The target is a DUF3846 domain-containing protein from Bacillota, and the binder is a nanobody. Every structure and every change in binding described here is computed, not measured.

Target sequence: MKCLLIRPGQQPEEAVISDDLQSIQRFLGGPVEAIPFSLDWAAILSNANGPFHEEAEPNRVHKGEMIYGPFLVVGAARTRYKSLNAEQMERYKDMFRLDGDGE

Starting nanobody: QVQLVESGGGLVQTGDSLRLSCAASGRSISLYTMGWFRQAPGKERELVAAISSSGDSTYYADFAKGRFTISRDNAKNMLYLRMSSLKPEDTAVYYCAATSVALRLDAKGWYQYWGQGTQVTVSS

Backbone model:
Amino acid sequence: MKCLLIRPGQQPEEAVISDDLQSIQRFLGGPVEAIPFSLDWAAILSNANGPFHEEAEPNRVHKGEMIYGPFLVVGAARTRYKSLNAEQMERYKDMFRLDGDGE
Amino acid sequence: QVQLVESGGGLVQTGDSLRLSCAASGRSISLYTMGWFRQAPGKERELVAAISSSGDSTYYADFAKGRFTISRDNAKNMLYLRMSSLKPEDTAVYYCAATSVALRLDAKGWYQYWGQGTQVTVSS
């Protein structure tokens, strides 16, 4: 599935990952936690142990809470995760863009 | 991280009833969709029943419908499986499982946390 990868200190990056739990766990480095977006068919997938990991790097704030380490933004239907569409891809790139266009 | 421990397995006779329990610790089960799985010797692990975090929705495999009842007590941090009219083919290790990421109750590959299992043996 086509998704966004967001690493600490880096701009959002398009990625392709298999839509199975094992692939996502391997990519995030631990057990998976989902944070759904309330106004869109999408979710954040992050490492559930991130807040408790001593080496976890703060990444982005979402809904007043810090997300630690790398996370994914994926499309979500009622019964499955799926690729982000083009509109969602641009929306979440804008949402998680770091300021100051770093040249 | 939630830890899960099953209990209540044992040797019973065809037609008997049995109640399995799953005690959770570390986290409240109110955060999770919960399920019971079973694995007989030489077979793949299969979903028996699942229940949503609120308890409002349930799923049963065809072999469990009408015989098995899944329930949860979020206040006590417990999951239960009541099994009735047991048959020799119900003989298996039964596992408690939890997920916060499955978008359907029957999404077997999306269960994340597992107990070590409890043996149920049904004699003829």

The site combines a helix carrying Leu21, Ile24 and Gln25, a strand from Val32 to Pro36, and a loop from Ala76 to Tyr81. The starting nanobody meets it with CDR3: Val101 lies on the strand, Leu103 and Arg104 on the loop, and Trp110 between helix and loop. Numbering is sequential along each chain. Residues cited from 100 upward belong to the nanobody's CDR3, and lower numbers are the target's unless assigned to CDR1.

The first mutant combines Arg27Gly in CDR1 with Gly109Ile and Tyr111Ser, and its predicted binding is much weaker than the starting design's. Arg27 only grazes target Ala48 and Phe52, and the other two original residues brush Leu21. The mutant cannot be placed reliably, and such faint contacts do not explain why.

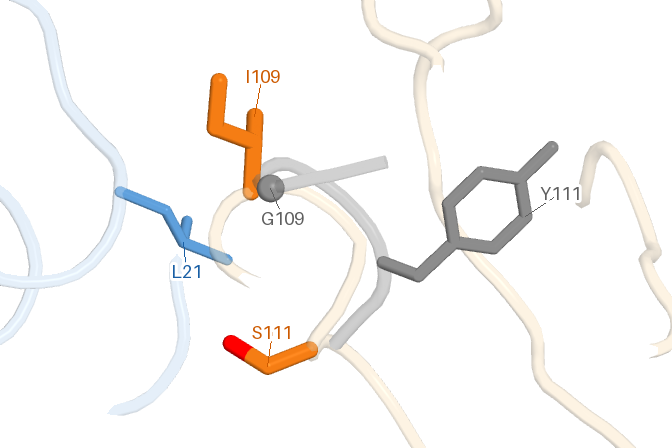
Gly109Ile and Tyr111Ser near target Leu21, overlaid on the earlier pose, with old side chains gray, new ones orange and target residues blue. In every panel, a dashed line is a polar contact in that particular model; the text goes by what most predictions agree on, which may be fewer bonds.

Thr33Asn in CDR1, Val101Pro and Arg104Ser together strengthen predicted binding. The CDR1 position has no steady contact before or after. Val101 rests on Val32, Glu33 and Ala34 and makes a backbone hydrogen bond to Tyr81, whereas proline merely skims Pro36. In exchange, Ser100 and Ala102 settle against Ala34, and Ser100 hydrogen-bonds to its backbone. Ser104 trades arginine's contact with Thr79 for packing on Arg78 and hydrogen bonds to that residue's backbone, through both main chain and hydroxyl. Trp110 loses touch with Asp19. Proline restricts the backbone, so it may help by positioning its neighbors, though no mutation is tested alone. This mutant becomes the current lead.

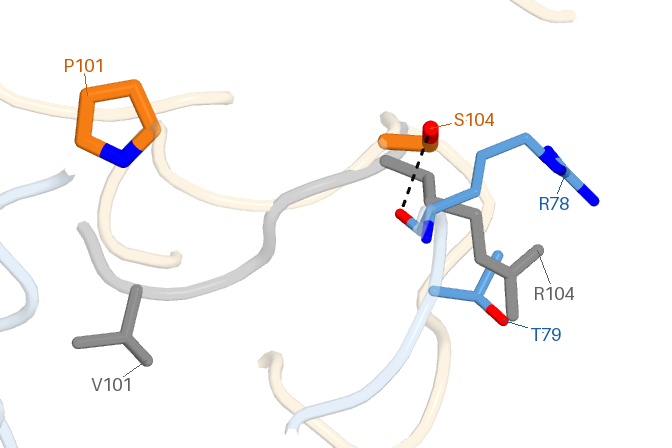
Val101Pro and Arg104Ser with target Arg78 and Thr79, the old binder overlaid on the new pose.

With Pro101Val and Ser104Asp, predicted binding is far weaker than the current lead's. Valine recovers Val32, Glu33 and the bond to Tyr81, and Trp110 regains Asp19, but Ser100 and Ala102 leave Ala34. Asp104 lies against Thr79 without serine's bonds to Arg78. Much of the starting arrangement thus returns, which suggests that direct contacts from position 101 are worth less than those around it.

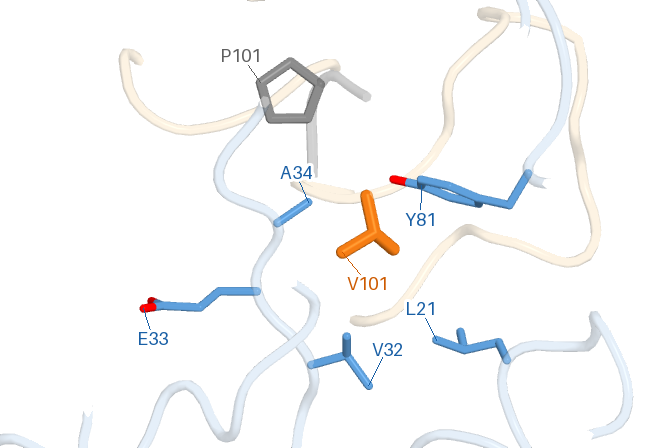
Pro101Val with target Val32, Glu33, Ala34 and Tyr81, the old binder overlaid on the new pose.

Ser104Val with Tyr113Arg greatly weakens predicted binding, and no dependable complex emerges. Valine lacks the hydroxyl that serine offers the Arg78 backbone, while arginine puts a flexible, charged chain where a ring rests on Pro31. Either could be responsible.

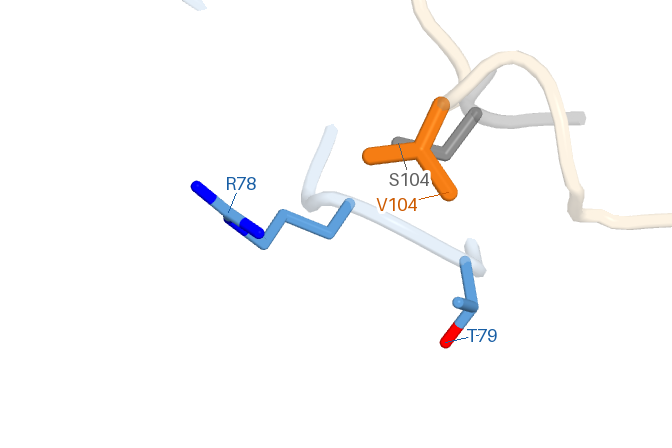
Ser104Val beside target Arg78 and Thr79.

Pairing Leu103Ala with Ser104Ile gives much weaker predicted binding. In the current lead, Leu103 spans Thr79, Arg80 and Tyr81 while Ser104 holds Arg78. The mutant's placement is uncertain, but shortening the leucine and removing the hydroxyl plausibly loosens both grips on the target loop.

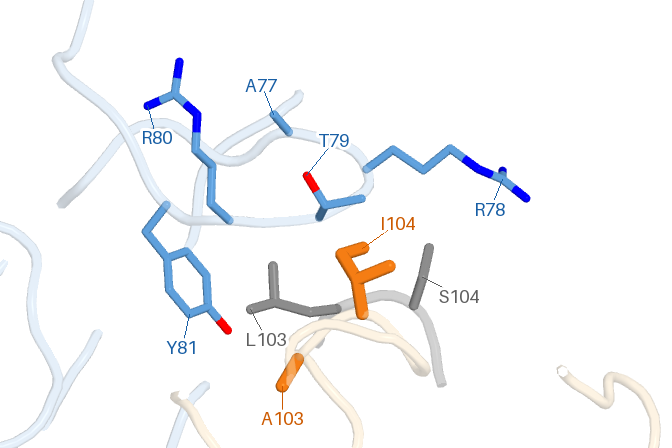
Leu103Ala and Ser104Ile with target residues Ala77 to Tyr81.

Ala102Leu and Leu103Arg make predicted binding far weaker, leaving no trustworthy pose. Leucine may be too large where alanine fits against Ala34 and Pro36, and arginine brings a charge to the spot where Leu103 packs along the target loop.

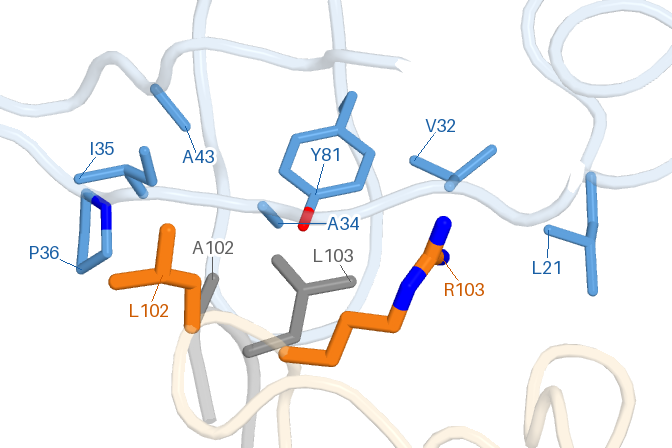
Ala102Leu and Leu103Arg overlaid on the earlier pose, near target Ala34, Pro36 and Tyr81.

For Arg27Tyr in CDR1 with Tyr111Asn, predicted binding is much weaker. The original residues only brush target Phe52 and Leu21, respectively, and the mutant has no reliable placement. Tyr111 might support the shape of CDR3, but the contacts give no explanation.

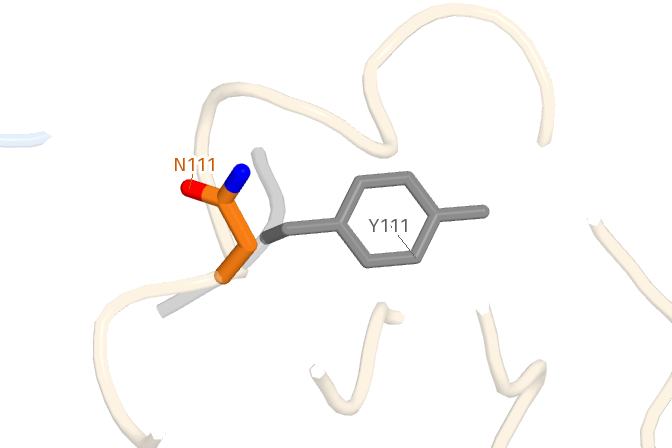
Tyr111Asn overlaid on the earlier pose, with no target residue close enough to draw.

Ser104Leu plus Asp106Tyr sharply weakens predicted binding. Leucine lies against Arg78 and Thr79 but makes none of serine's hydrogen bonds, and tyrosine exchanges aspartate's salt bridge with Arg78 for contact with Thr79. Ser100 also leaves Ala34, and Leu103 leaves Thr79. Nonpolar bulk seems a poor substitute for a polar hold on Arg78.

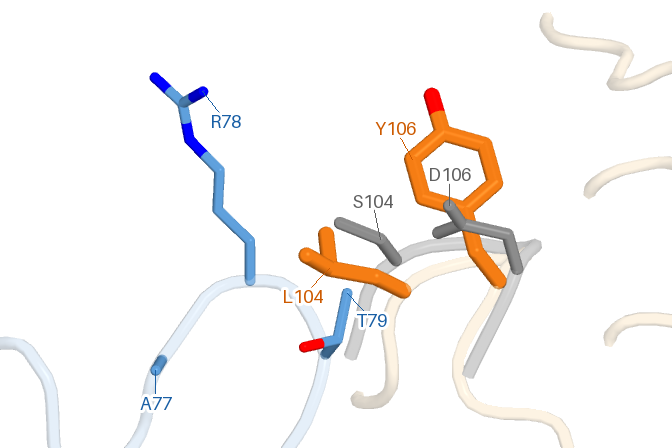
Ser104Leu and Asp106Tyr with target Ala77, Arg78 and Thr79.

The mutant carrying Ser100Asp, Tyr111His and Gln112Tyr is predicted to bind far more weakly, and its position is unresolved. Tyr111 has little contact to lose, but Ser100 bonds to the Ala34 backbone. Gln112 nestles among Leu21, Pro31 and Val32, hydrogen-bonding to Gln25 and the Val32 backbone. A bulky ring is unlikely to reproduce the bonds of that amide, which can both donate and accept.

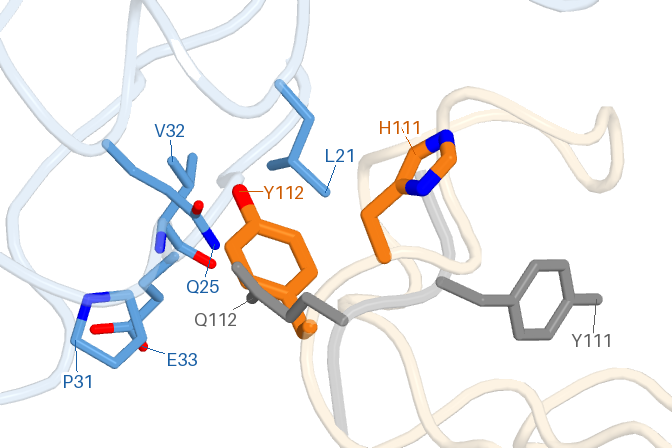
Gln112Tyr and Tyr111His overlaid on the earlier pose, near target Leu21, Gln25, Pro31 and Val32.

Ala102Ser, Asp106His and Tyr113Phe leave predicted binding much weaker. Ser102 keeps Pro36 and gains a hydrogen bond to Tyr81 but loses Ala34, while Phe113 still rests on Pro31. His106 gives up the Arg78 salt bridge and scarcely reaches Thr79. The lost charge pair is a plausible cause, although Ser100 also stops packing against Ala34, and Trp110 against Asp20.

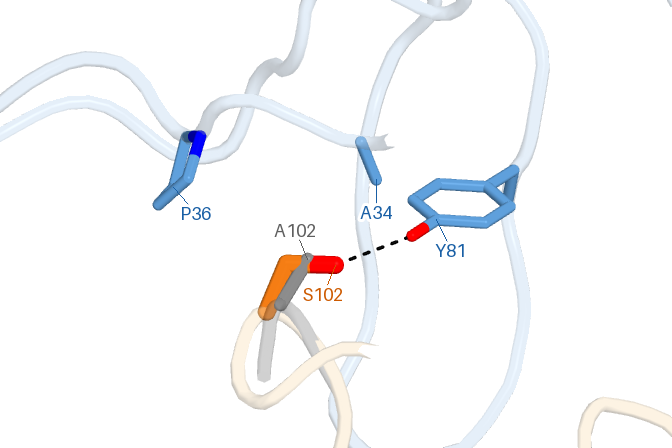
Ala102Ser with target Ala34, Pro36 and Tyr81.

When Ser100Gly accompanies Leu103Arg, predicted binding is far weaker and the complex is poorly defined. Glycine removes the side chain that meets Ala34 and adds flexibility, while arginine again replaces a hydrophobic contact. Its charge may be unwelcome near target Arg78 and Arg80.

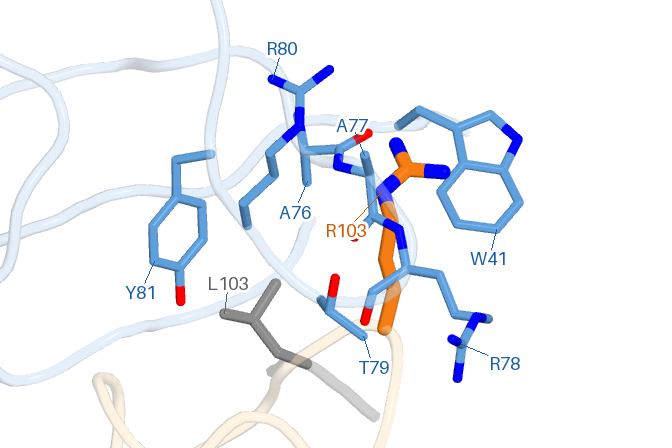
Leu103Arg overlaid on the earlier pose, with target Trp41 and Ala76 to Tyr81.

Pro101Leu, Ser104Thr and Tyr113Phe yield much weaker predicted binding. Threonine, which also has a hydroxyl, preserves serine's contacts with Arg78. Leucine reaches Val32 and Glu33, as valine does, and once more Ser100 and Ala102 come off Ala34. That recurring pattern points toward the loss of proline, though Phe113 also loses steady contact with Pro31 here.

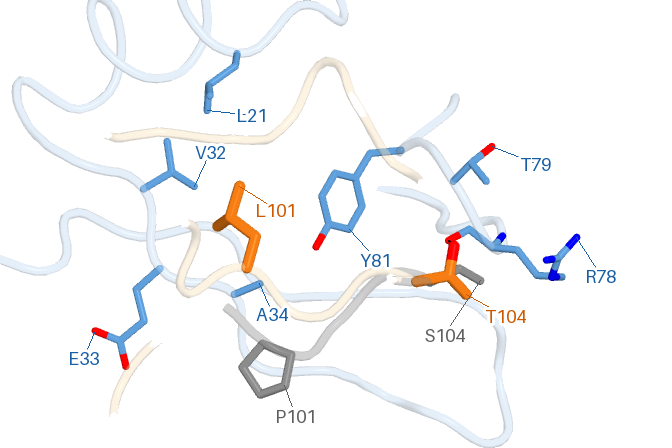
Pro101Leu and Ser104Thr with target Val32, Glu33, Ala34, Arg78 and Thr79.

Combining Ser100Gly with Gln112Arg greatly weakens predicted binding. Both original side chains hydrogen-bond to the target strand's backbone, at Ala34 and Val32. No credible pose remains, perhaps because both anchors are replaced at once.

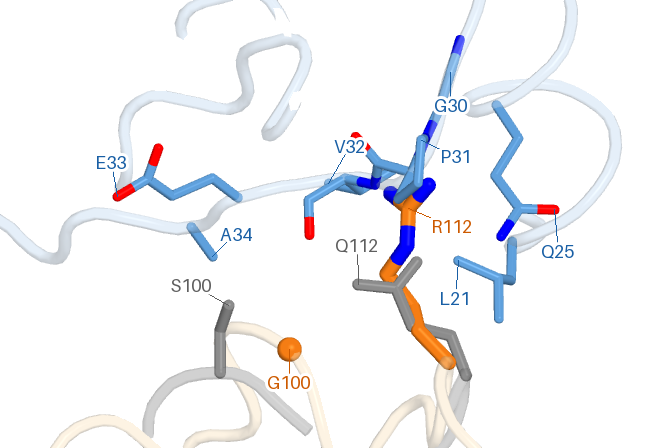
Ser100Gly and Gln112Arg overlaid on the earlier pose, near target Gln25, Val32 and Ala34.

With Ser100Tyr, Ala102Asp and Ser104Trp, predicted binding is far weaker, and the nanobody finds no convincing position. The small original residues sit close against Ala34, Pro36 and Arg78. Large rings probably crowd those spots, and aspartate would face a nonpolar patch.

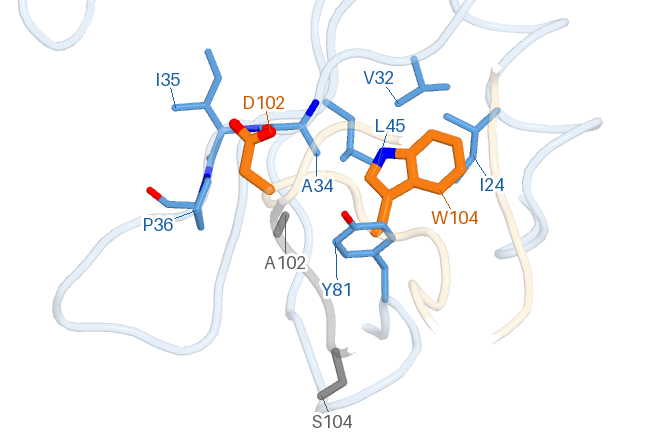
Ala102Asp and Ser104Trp overlaid on the earlier pose, near target Ala34, Pro36 and Tyr81.

Arg27Phe in CDR1 with Trp110Tyr gives stronger predicted binding. Phe27 loses arginine's glancing contact with target Phe52 and makes no steady replacement. Trp110 packs against Asp20, Leu21, Ile24 and Tyr81; tyrosine keeps Leu21 and Tyr81, adds Arg80, and hydrogen-bonds to the backbones of Asp19 and Tyr81. A ring tipped with a hydroxyl seems well suited to this mix of nonpolar surface and exposed backbone, though a contribution from Phe27 cannot be excluded. Both mutations join the current lead.

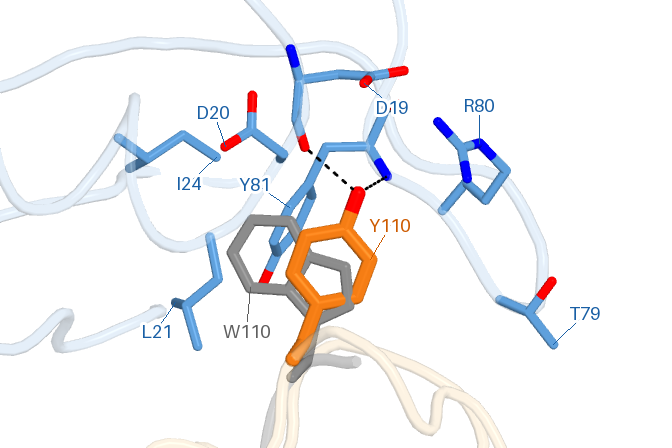
Trp110Tyr among target Asp19, Leu21, Ile24, Arg80 and Tyr81.

Tyr110Ile, Tyr111Asn and Gln112Arg make predicted binding much weaker than in this updated lead. Isoleucine has neither the ring nor the hydroxyl of Tyr110, arginine replaces the amide that bonds to Gln25 and Val32, and Tyr111 has only a faint contact with Leu21 to give up. Lost hydrogen bonds are a reasonable explanation, but there is no reliable pose to check.

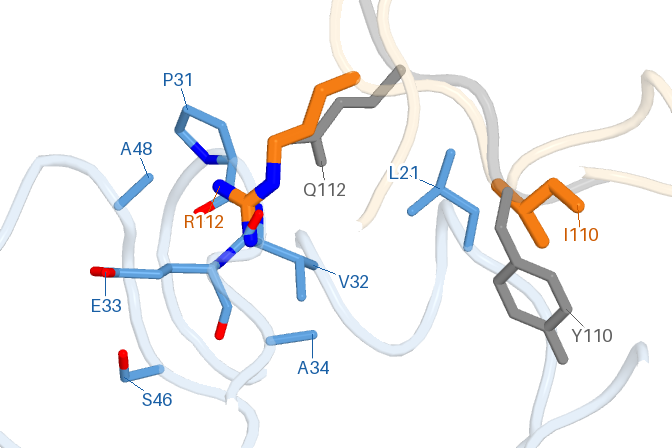
Tyr110Ile and Gln112Arg overlaid on the earlier pose, near target Leu21, Pro31 and Val32.

The best design overall carries Arg27Phe and Thr33Asn in CDR1, and Val101Pro, Arg104Ser and Trp110Tyr in CDR3. Its predicted binding is far stronger than the starting nanobody's, and its interface is modelled with confidence.

Final nanobody: QVQLVESGGGLVQTGDSLRLSCAASGFSISLYNMGWFRQAPGKERELVAAISSSGDSTYYADFAKGRFTISRDNAKNMLYLRMSSLKPEDTAVYYCAATSPALSLDAKGYYQYWGQGTQVTVSS

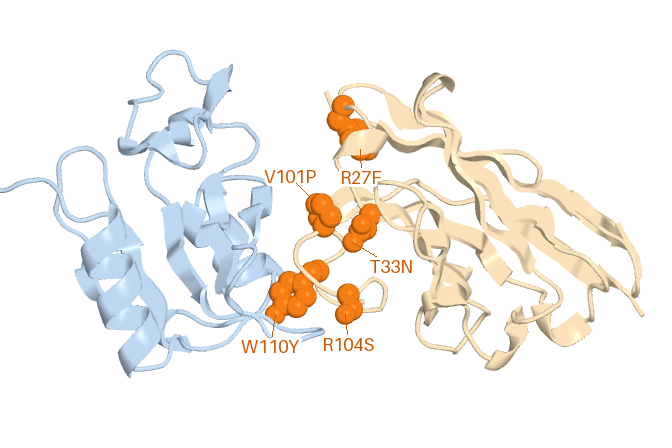
The whole final complex, with the target pale blue, the nanobody pale orange and side chains that differ from the start as orange spheres.

The predictions favor a CDR3 that hydrogen-bonds to the target's exposed backbone and packs closely around those bonds. Along the strand, that means a small hydroxyl at 100 and a small nonpolar residue at 102, with Pro101 apparently positioning both on Ala34. At the target loop, they favor leucine at 103, a small hydroxyl at 104 for the Arg78 backbone and an acid at 106 for its charge, with Ala107 against Thr79. Toward the helix, they favor tyrosine at 110, glutamine at 112 and the ring of Tyr113 on Pro31.

Because the mutations come in groups, the cautions are inferences. The predictions argue against bulk or charge at 100, 102 and 104, against swapping Pro101 for a branched hydrophobic residue, and against shortening or charging Leu103. They also disfavor giving up the Asp106 salt bridge or the Gln112 amide. Even Tyr111 looks worth keeping despite its faint contact, since every mutant that replaces it has much weaker predicted binding.